# Substitutions in a minibinder against an FMN hydroxy acid dehydrogenase domain-containing protein

The target is an FMN hydroxy acid dehydrogenase domain-containing protein: MNITNKITREYFDSLLLEFRLMDGIIPSTEFNLYGETFSSPIMTAALSHLKTFNQDLENPMVDYAKGAALANCVHWIGMGSNEELESVIKTGAATIKIIKPYEDEDKIYKKIEHAEKVGALAVGMDIDHIFANDGSLDIVLGEKMSIKSPSTLGKYISSTKLPFIIKGVLSVKDAVKSVEIGAKGIVISHHGGRLDYAVPPLMILPDIAKEIGKDIPIFVDCGITSGMDAYKALALGATAVSVGGHLIPYIRKGGVQGVYDRLQAMTNELRGLMANTGVKDVNSFDSTVIHHKNF

Starting minibinder: SDVRDEFPPDERAELDRFLRQVERNLAAMQEADAGGPGSAFADQINRADAEIRDLLANGHGLTVDQVMDEIDLMLAVLLQ

Predicted complex (target, then binder):
């Protein structure tokens, strides 16, 4: 595990819950996003190229989406062809398409247009995949990346009627800029450790939530491996959470059923924690339940 | 010593097949990347490979399934 992912895990484990049993309740995990209703605020994360490391699987990108669809959870997809997005949407999964920050802006606009045409739930861009380690512009699988100013992102946002999400926000400054340019969601993320010693998403989440509050949905990914981790993110101000790397073994071993079963298990764990802490629904989380280990 | 030596022949064979697939896929991604020196993707491939080697050298007491699951997680950064 890289140093940033280790620090992220340590931060999750430093957060402790109190019981609120006299407030005990039978809760709902029902979650509304962009005009649609889902069974859980636990979503998949934008993964790409699952076939590359799972050669024995026929179509793991479709299996991933089918599992989310059966669980009635929001699905996310990363880099890939138009045909791949079409196959994912055909599963019935309500799907958010994340576009890389390509230098080729014509490619970006065509990907946005295609996502709208095929009925994606939302579209977005991961702004944290721009630089190589030496500060030059990155190349990802042969594709050159470019810097995306707030003005440029605003043009992408304005080019579609889909909600547009900025993924890779790891500062209050970028969260505020995202709201100002008309983004309809942010993902607090370090992209699985693209910056060594990056701040854990849950560490900066309360500051971001305080500043931008109810303006747009706040999503969190990186290192979420349980319903407890999801509970902690939601209690600290997240609207919903995404699970990515944790699902890869379940895709490999169980395909569609593996994804479904794991999402259900995490949702059931979340529901149990909500019951034990008096949280009746996804709009009722209270950060005062969280205590920071300081020993 | 390498954790593979701790497993029965059938489990070692399963792990070795998995590791050969991972090795081929990392090599193919590195060839296809064409990102040149200092690309973040090339660095992430190299870091994932180093983490896998460390796990194989030092991950004693894990089951074969746990070793394979850890490798899946180490490779996840390349799939984002």
């Amino acid at each position: 595990m890289n140093i940033t992912n280790k620090i992220t895990r340590e931060y999750f484990d430093s957060l402790l819950l109190e019981f609120r049993l006299m407030d005990g309740i039978i809760p709902s995990t029902e979650f509304n996003l962009y005009g649609e209703t889902f069974s859980s605020p636990i979503m998949t994360a934008a993964l790409s190229h699952l076939k590359t490391f799972n050669q024995d699987l026929e179509n793991p990108m479709v299996d991933y989406a089918k599992g989310a669809a059966l669980a009635n959870c929001v699905h996310w997809i990363g880099m890939g062809s138009n045909e791949e997005l079409e196959s994912v949407i055909k599963t019935g999964a309500a799907t958010i398409k994340i576009i890389k920050p390509y230098e080729d802006e014509d490619k970006i606009y065509k990907k946005i247009e295609h996502a709208e045409k095929v009925g994606a739930l939302a579209v977005g861009m991961d702004i944290d995949h721009i630089f190589a380690n030496d500060g030059s512009l990155d190349i990802v699988l042969g594709e050159k990346m470019s810097i995306k100013s707030p003005s440029t992102l605003g043009k992408y946002i304005s080019s579609t009627k889909l909600p547009f999400i900025i993924k890779g926000v790891l500062s209050v400054k970028d969260a505020v800029k995202s709201v100002e340019i008309g983004a309809k969601g942010i993902v607090i993320s370090h992209h699985g450790g693209r910056l060594d010693y990056a701040v854990p998403p849950l560490m900066i989440l309360p500051d971001i939530a305080k500043e931008i509050g109810k303006d747009i949905p706040i999503f969190v990914d990186c290192g979420i491996t349980s319903g407890m981790d999801a509970y902690k993110a939601l209690a600290l101000g997240a609207t919903a959470v995404s699970v990515g790397g944790h699902l890869i073994p379940y895709i490999r071993k169980g395909g569609v059923q593996g994804v479904y079963d794991r999402l259900q298990a995490m949702t059931n764990e979340l529901r149990g924690l909500m019951a034990n802490t008096g949280v009746k629904d996804v709009n009722s989380f209270d950060s005062t339940v969280i205590h920071h280990k300081n020993f | 010593s390498d954790v593979r030596d701790e497993f029965p022949p059938d489990e070692r064979a399963e792990l070795d097949r998995f590791l050969r697939q991972v090795e081929r896929n990392l090599a193919a991604m590195q060839e296809a990347d064409a990102g040149g020196p200092g690309s973040a993707f090339a660095d992430q491939i190299n870091r994932a490979d180093a983490e896998i080697r460390d796990l194989l050298a030092n991950g004693h007491g894990l089951t074969v399934d746990q070793v394979m699951d850890e490798i899946d997680l180490m490779l996840a950064v390349l799939l984002q």

All structures and binding outcomes here are computed predictions, and none is a laboratory measurement.

## 1. What does Leu26→Met do in the binder's first helix?

It leaves predicted binding about the same, so the starting design remains the current lead. Leu26 rests against the target's Phe53, whereas methionine only grazes that ring. Meanwhile, binder Met29 gains contact with target Leu141, which may offset the looser fit.

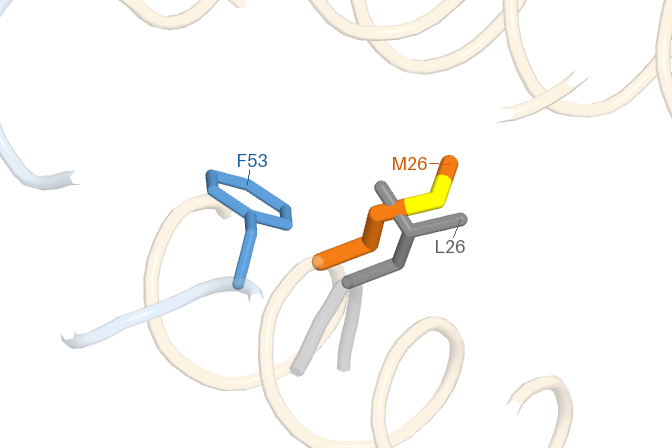
Leu26→Met beside target Phe53, with the old side chain in gray, the new one in orange and the target in blue. In every panel, a dashed line is a polar contact in that particular model; the description keeps to bonds found in a majority of the models.

## 2. How does Gln80→Leu fare at the binder's C-terminus?

The variant scores about level with the current lead and is set aside. Either residue lies against target His191 and hydrogen-bonds through its own backbone to target Lys100 and His191. Main-chain bonds need no particular side chain, which probably explains the tolerance.

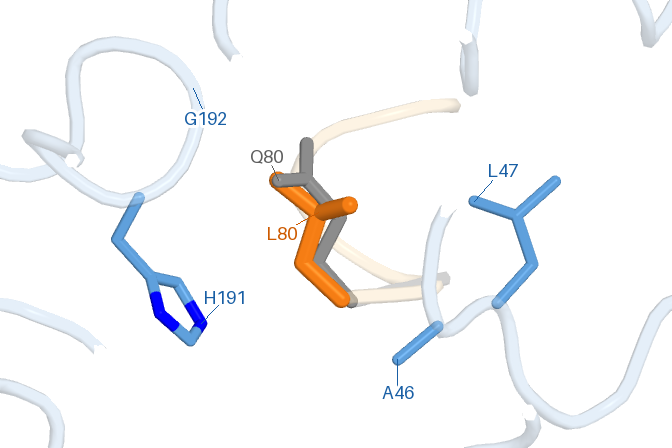
Gln80→Leu among target Ala46, Leu47, His191 and Gly192.

## 3. What follows from Ala32→Gly at the end of the first helix?

Predicted binding hardly moves, and alanine stays. Ala32 only brushes target Leu141 and Gly142, while glycine forms a main-chain hydrogen bond with Gly142. Trading a lightly used methyl group for that bond appears to be an even exchange.

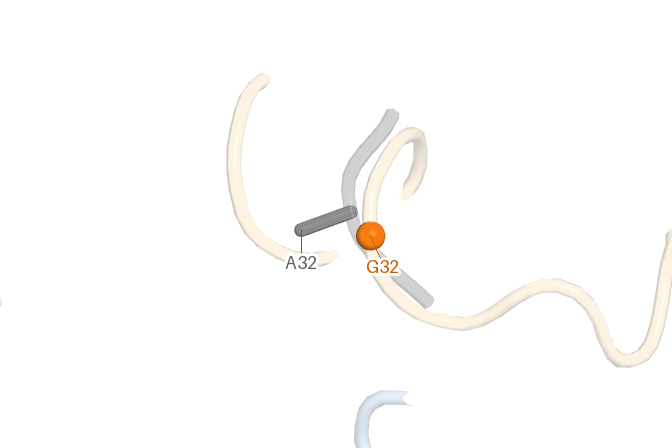
Ala32→Gly, with no target residue near enough to be drawn.

## 4. What happens when Gln21→Glu, Asp72→Glu and Leu79→Asn come together?

The result is a poorer predicted binder and is dropped. In the first helix, Glu21 hydrogen-bonds to the backbone of target Gln55 but brings a negative charge near target Asp56. In the third, Glu72 keeps the aspartate's contacts. Asn79 gives up leucine's packing against target His49 and Phe53, instead touching Leu50 and bonding to the backbone of Ser48 and His49.

Binder Phe18 and Met68 also lose contact with target Arg252, and binder Asp65 with target Lys253. Charge repulsion and lost hydrophobic contact are plausible causes, but this step cannot separate them.

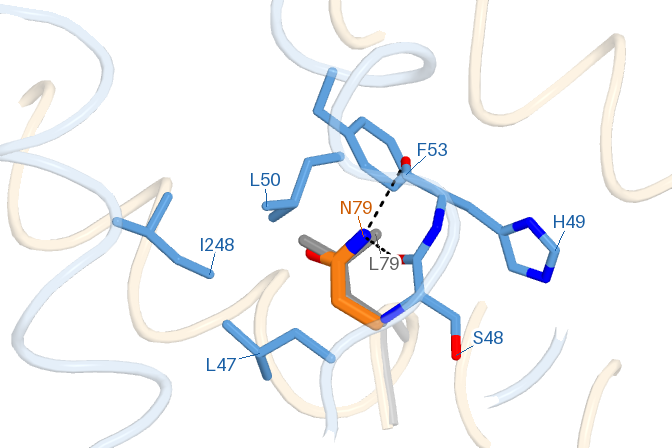
Leu79→Asn near target Ser48, His49, Leu50, Phe53 and Ile248.

## 5. How does Met68→Gln in the third helix compare?

It is about equal by the score and is not carried forward. Methionine leans on target Arg252, which the more polar glutamine scarcely reaches. That contact seems to contribute little.

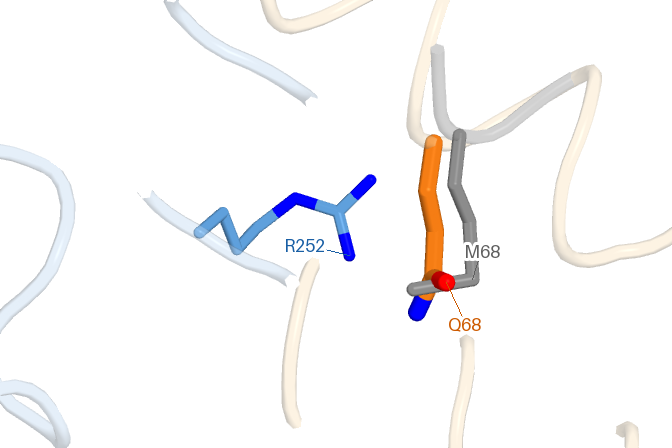
Met68→Gln next to target Arg252.

## 6. What is the effect of Glu51→Tyr in the second helix?

The substitution is predicted to diminish binding, so glutamate stays. Glu51 hydrogen-bonds to the backbone of target Met1 and Asn2. Tyrosine keeps the bond and packing with Met1 but loses Asn2, and the salt bridge from binder Asp65 to target Lys253 also disappears. A compact carboxylate may suit this stretch of backbone better than a bulky phenol.

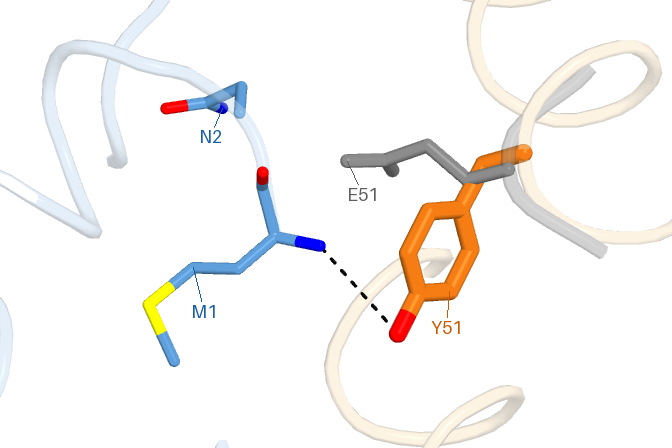
Glu51→Tyr beside target Met1 and Asn2.

## 7. What do Arg17→Lys, Asp65→Leu and Asp69→Thr do as a group?

Together they score below the current lead, and none is kept. Lys17, in the first helix, preserves arginine's salt bridge to target Asp56. In the third helix, Leu65 loses the bridge to target Lys253, and Thr69 still touches target Pro249 but no longer pairs with Arg252 and Lys253. Removing acids opposite this basic patch is the likeliest cause, though no substitution is tested alone.

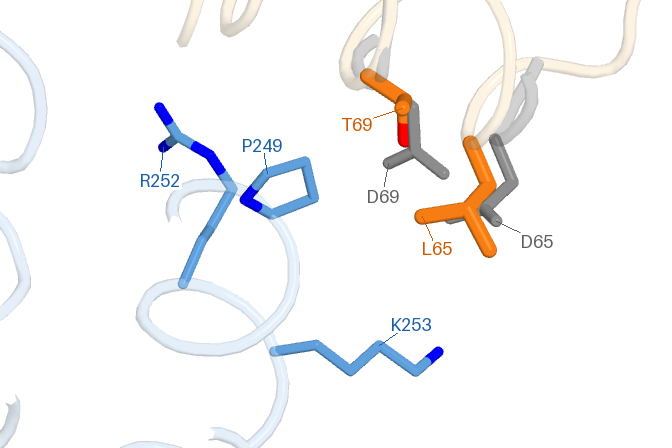
Asp69→Thr and Asp65→Leu facing target Pro249, Arg252 and Lys253.

## 8. Where does Val22→Arg in the first helix leave the design?

It is predicted to boost binding, and the variant becomes the current lead. Valine has no lasting contact with the target. The longer arginine reaches target Phe53, lying against it and hydrogen-bonding to its backbone. These gains apparently outweigh the cost of a positive charge near target Arg252.

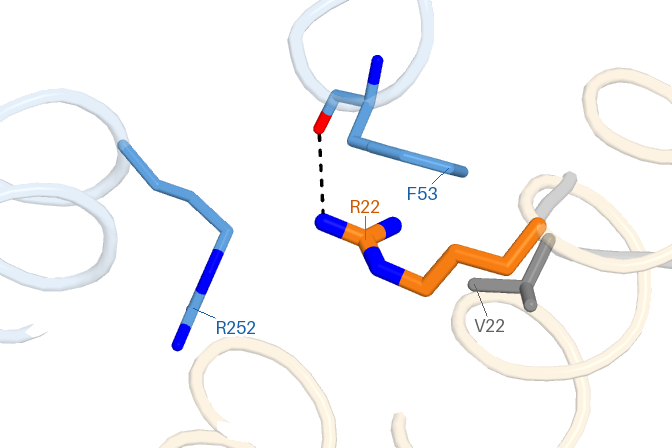
Val22→Arg with target Phe53 and Arg252.

## 9. What comes of Asp72→Leu in the third helix?

This variant is a far poorer predicted binder, so aspartate is retained. Asp72 nestles against target Ile248, Pro249 and Arg252 and forms a salt bridge with the arginine. Leucine still meets Ile248 and Arg252 but loses the bridge and the proline contact. A new hydrogen bond from binder Gln21 to target Gln55 does not compensate. The site seems to reward both aspartate's charge and its compact shape.

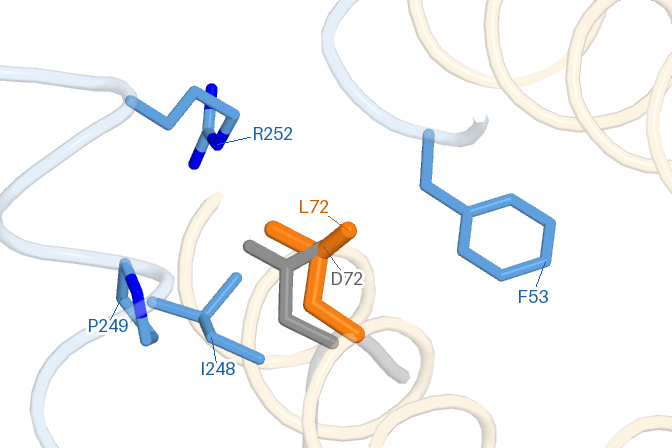
Asp72→Leu near target Phe53, Ile248, Pro249 and Arg252.

## 10. How do Arg17→Met, Gln21→Glu and Asp72→Glu fare together?

The combination scores far below the current lead and is discarded. Met17 loses what is by now only a faint contact with target Asp56. Glu21 again bonds to the backbone of target Gln55 while placing its charge near Asp56. Glu72 holds the salt bridge to target Arg252 but slips off Pro249.

Step 4 shares both glutamates, which casts suspicion on them without showing which matters more.

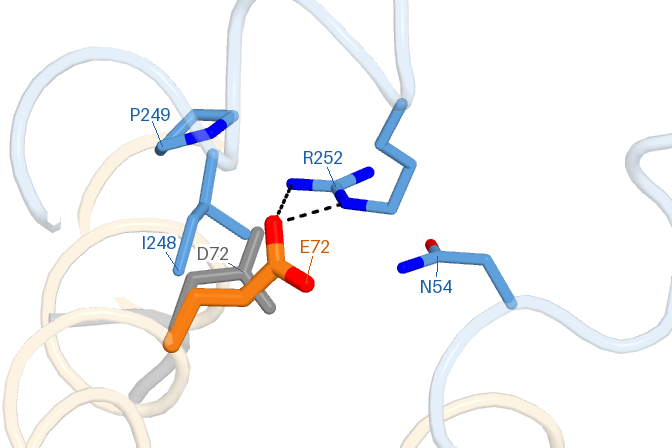
Asp72→Glu with target Asn54, Ile248, Pro249 and Arg252.

## 11. What does Leu26→Tyr change in the first helix?

The design becomes inferior by the score, and leucine stays. Both side chains sit against target Phe53. Elsewhere, binder Leu79 gains contact with target Ile248, while binder Asp72 loses target Pro249. The larger ring may shift the neighboring packing, but the contacts give no clear explanation.

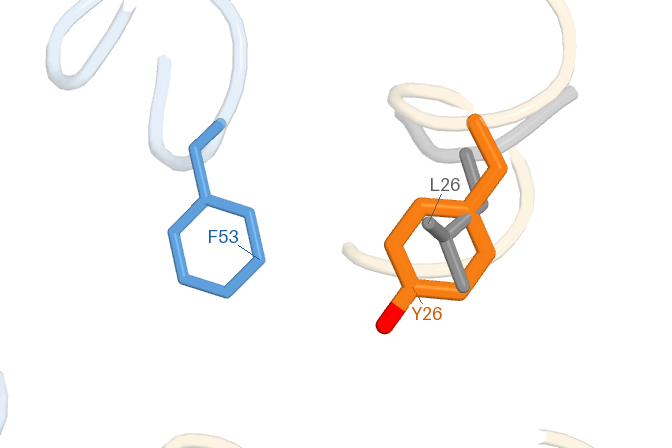
Leu26→Tyr beside target Phe53.

## 12. What happens with Asn25→Gly in the first helix?

This is a better predicted binder, and it takes over as the current lead. Asn25 touches target Thr52 and Gln55 and hydrogen-bonds to the Thr52 backbone, whereas glycine only skims that loop.

Its neighbors, however, gain hydrogen bonds: binder Gln21 and Arg24 with target Gln55, and binder Arg22 with target Asn54. Farther off, binder Asp43 loses its packing against target Asn133. Glycine usually costs helix stability, but here removing the side chain may let the helix settle better against the loop.

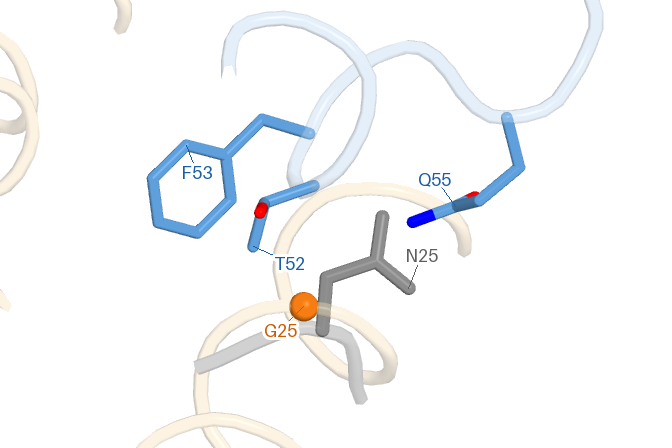
Asn25→Gly opposite target Thr52, Phe53 and Gln55.

## 13. What is the joint effect of Arg22→Val, Met29→Phe and Leu73→Tyr?

The variant scores above the current lead, and all three substitutions are carried forward. Phe29, in the first helix, keeps methionine's contacts with target Thr52, Phe53 and Leu141 and adds His49. In the third helix, Tyr73 covers target Gly245, His246 and Pro249, a surface leucine hardly reaches.

Val22 gives up arginine's hydrogen bonds but also removes the like charge near target Arg252. Binder Gln21 gains contact with target Asp56, and binder Asp43 loses its bond to target Asn133. Broader aromatic packing may contribute, but no single substitution can take the credit.

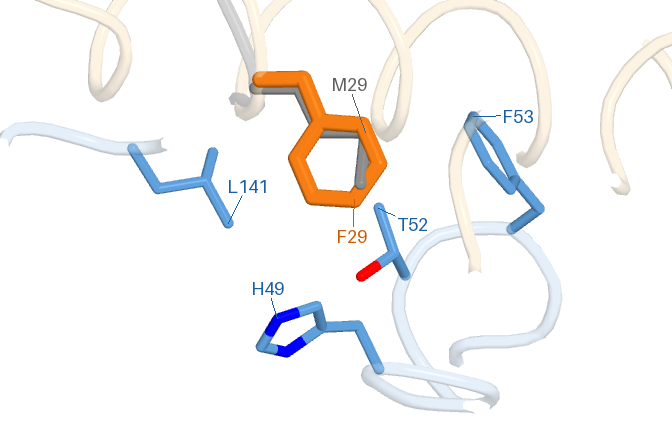
Met29→Phe among target His49, Thr52, Phe53 and Leu141.

## 14. How does the design respond to Gly25→Asn, Arg47→Met and Leu79→Phe?

It is far inferior by the score, so the current lead stands. Asn25 bonds to the backbone of target Thr52 and Phe53, while binder Gln21 loses its packing against target Asn54 and its bonds to Gln55. Met47, in the second helix, forfeits the salt bridge to target Asp196. Phe79 stays in touch with target Ser48 and Phe53 but trades His49 for Leu50 and Ile248.

Step 12 suggests that restoring asparagine accounts for part of the loss. The missing salt bridge and the bulkier ring may add to it.

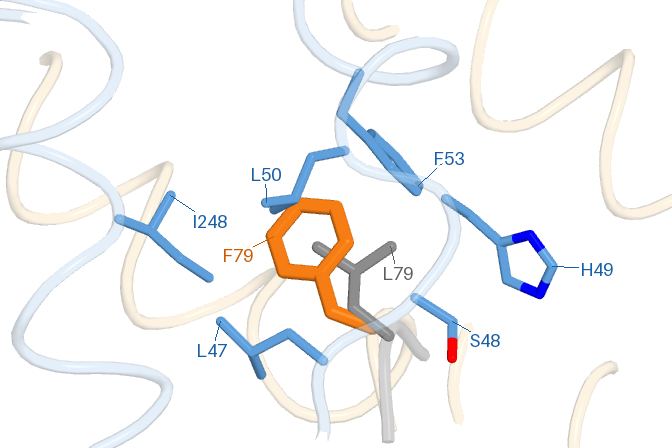
Leu79→Phe near target Ser48, His49, Leu50, Phe53 and Ile248.

## 15. What does Gln80→Glu do at the C-terminus?

Predicted binding is essentially unchanged, and glutamine stays. Glutamate keeps the main-chain bonds to target Lys100 and His191 and exchanges packing against His191 for a bond to the Gly192 backbone. Shifts elsewhere, including a bond from binder Ser39 to target Ile139 and looser contact between binder Glu51 and target Met1, bring no net gain. As in step 2, the backbone seems to be what counts.

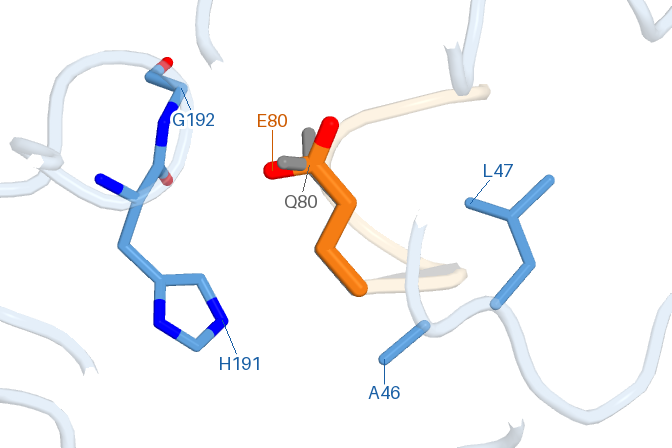
Gln80→Glu among target Ala46, Leu47, His191 and Gly192.

## 16. How does Ala32→Glu compare at the end of the first helix?

It scores on a par with the current lead and is not adopted. Both residues form a main-chain hydrogen bond with target Gly142, and glutamate also lies along Leu141. Binder Asp33 and Phe41 pick up contacts with target Gly142 and Val140, respectively. With glycine also neutral, the side chain here appears to matter little.

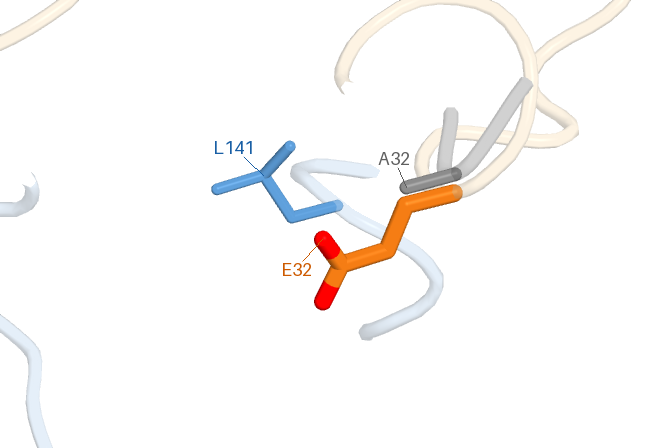
Ala32→Glu next to target Leu141.

## 17. What follows from Phe29→Met on its own?

The two designs are comparable predicted binders, so phenylalanine remains. Methionine loses target His49 but keeps Thr52, Phe53 and Leu141, while binder Phe41 gains contacts with target Asp138 and Val140. This suggests that the gain in step 13 owes more to Tyr73, Val22 or their combination than to Phe29.

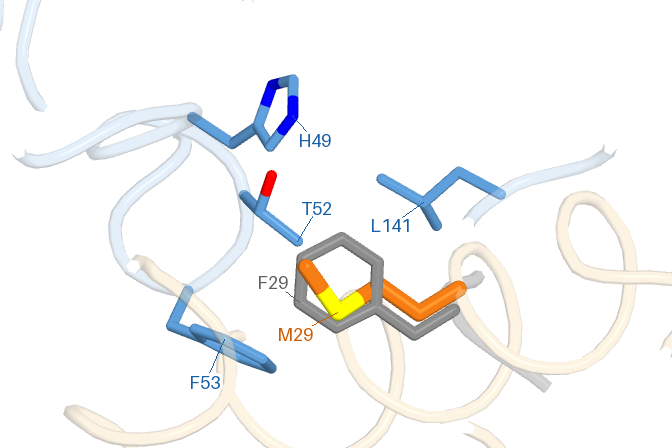
Phe29→Met among target His49, Thr52, Phe53 and Leu141.

## Which design ranks highest overall?

The design from step 13 does. It differs from the start by Asn25→Gly, Met29→Phe and Leu73→Tyr, and it is a far better predicted binder, with a confidently modelled interface.

Its sequence: SDVRDEFPPDERAELDRFLRQVERGLAAFQEADAGGPGSAFADQINRADAEIRDLLANGHGLTVDQVMDEIDYMLAVLLQ

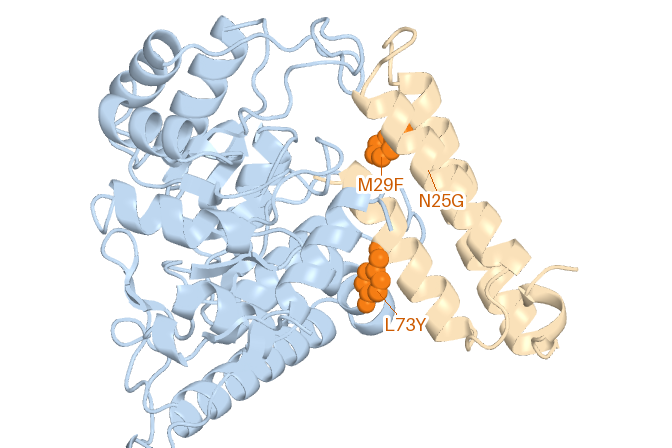
The whole complex, with the target in pale blue, the binder in pale orange and the side chains that differ from the start as orange spheres.

## What does this target want from a binder?

The predictions favor hydrophobic side chains around target Phe53, supplied by binder Leu26, Phe29, Leu75, Leu78 and Leu79. Methionine serves about as well at 26 or 29. Nearby, they prefer glycine to asparagine at binder position 25, and the best design keeps a neutral Gln21 against the target's Asn54–Asp56 loop.

They also favor matched charges. Binder Asp72 has the clearest support, joining Asp69 opposite the basic patch of target Arg252 and Lys253, with binder Tyr73 covering the adjacent surface. Binder Arg47 pairs with target Asp196, though it is varied only in a group, and binder Glu51 engages the target's N-terminal backbone. Binder positions 32 and 80 bond through the main chain and, like 68, tolerate the replacements tried.

The predictions argue against leucine at 72 and tyrosine at 26 or 51. Less directly, they disfavor an acid at 21, a longer acid at 72, stripping the acids from 65 and 69, and asparagine or phenylalanine at 79.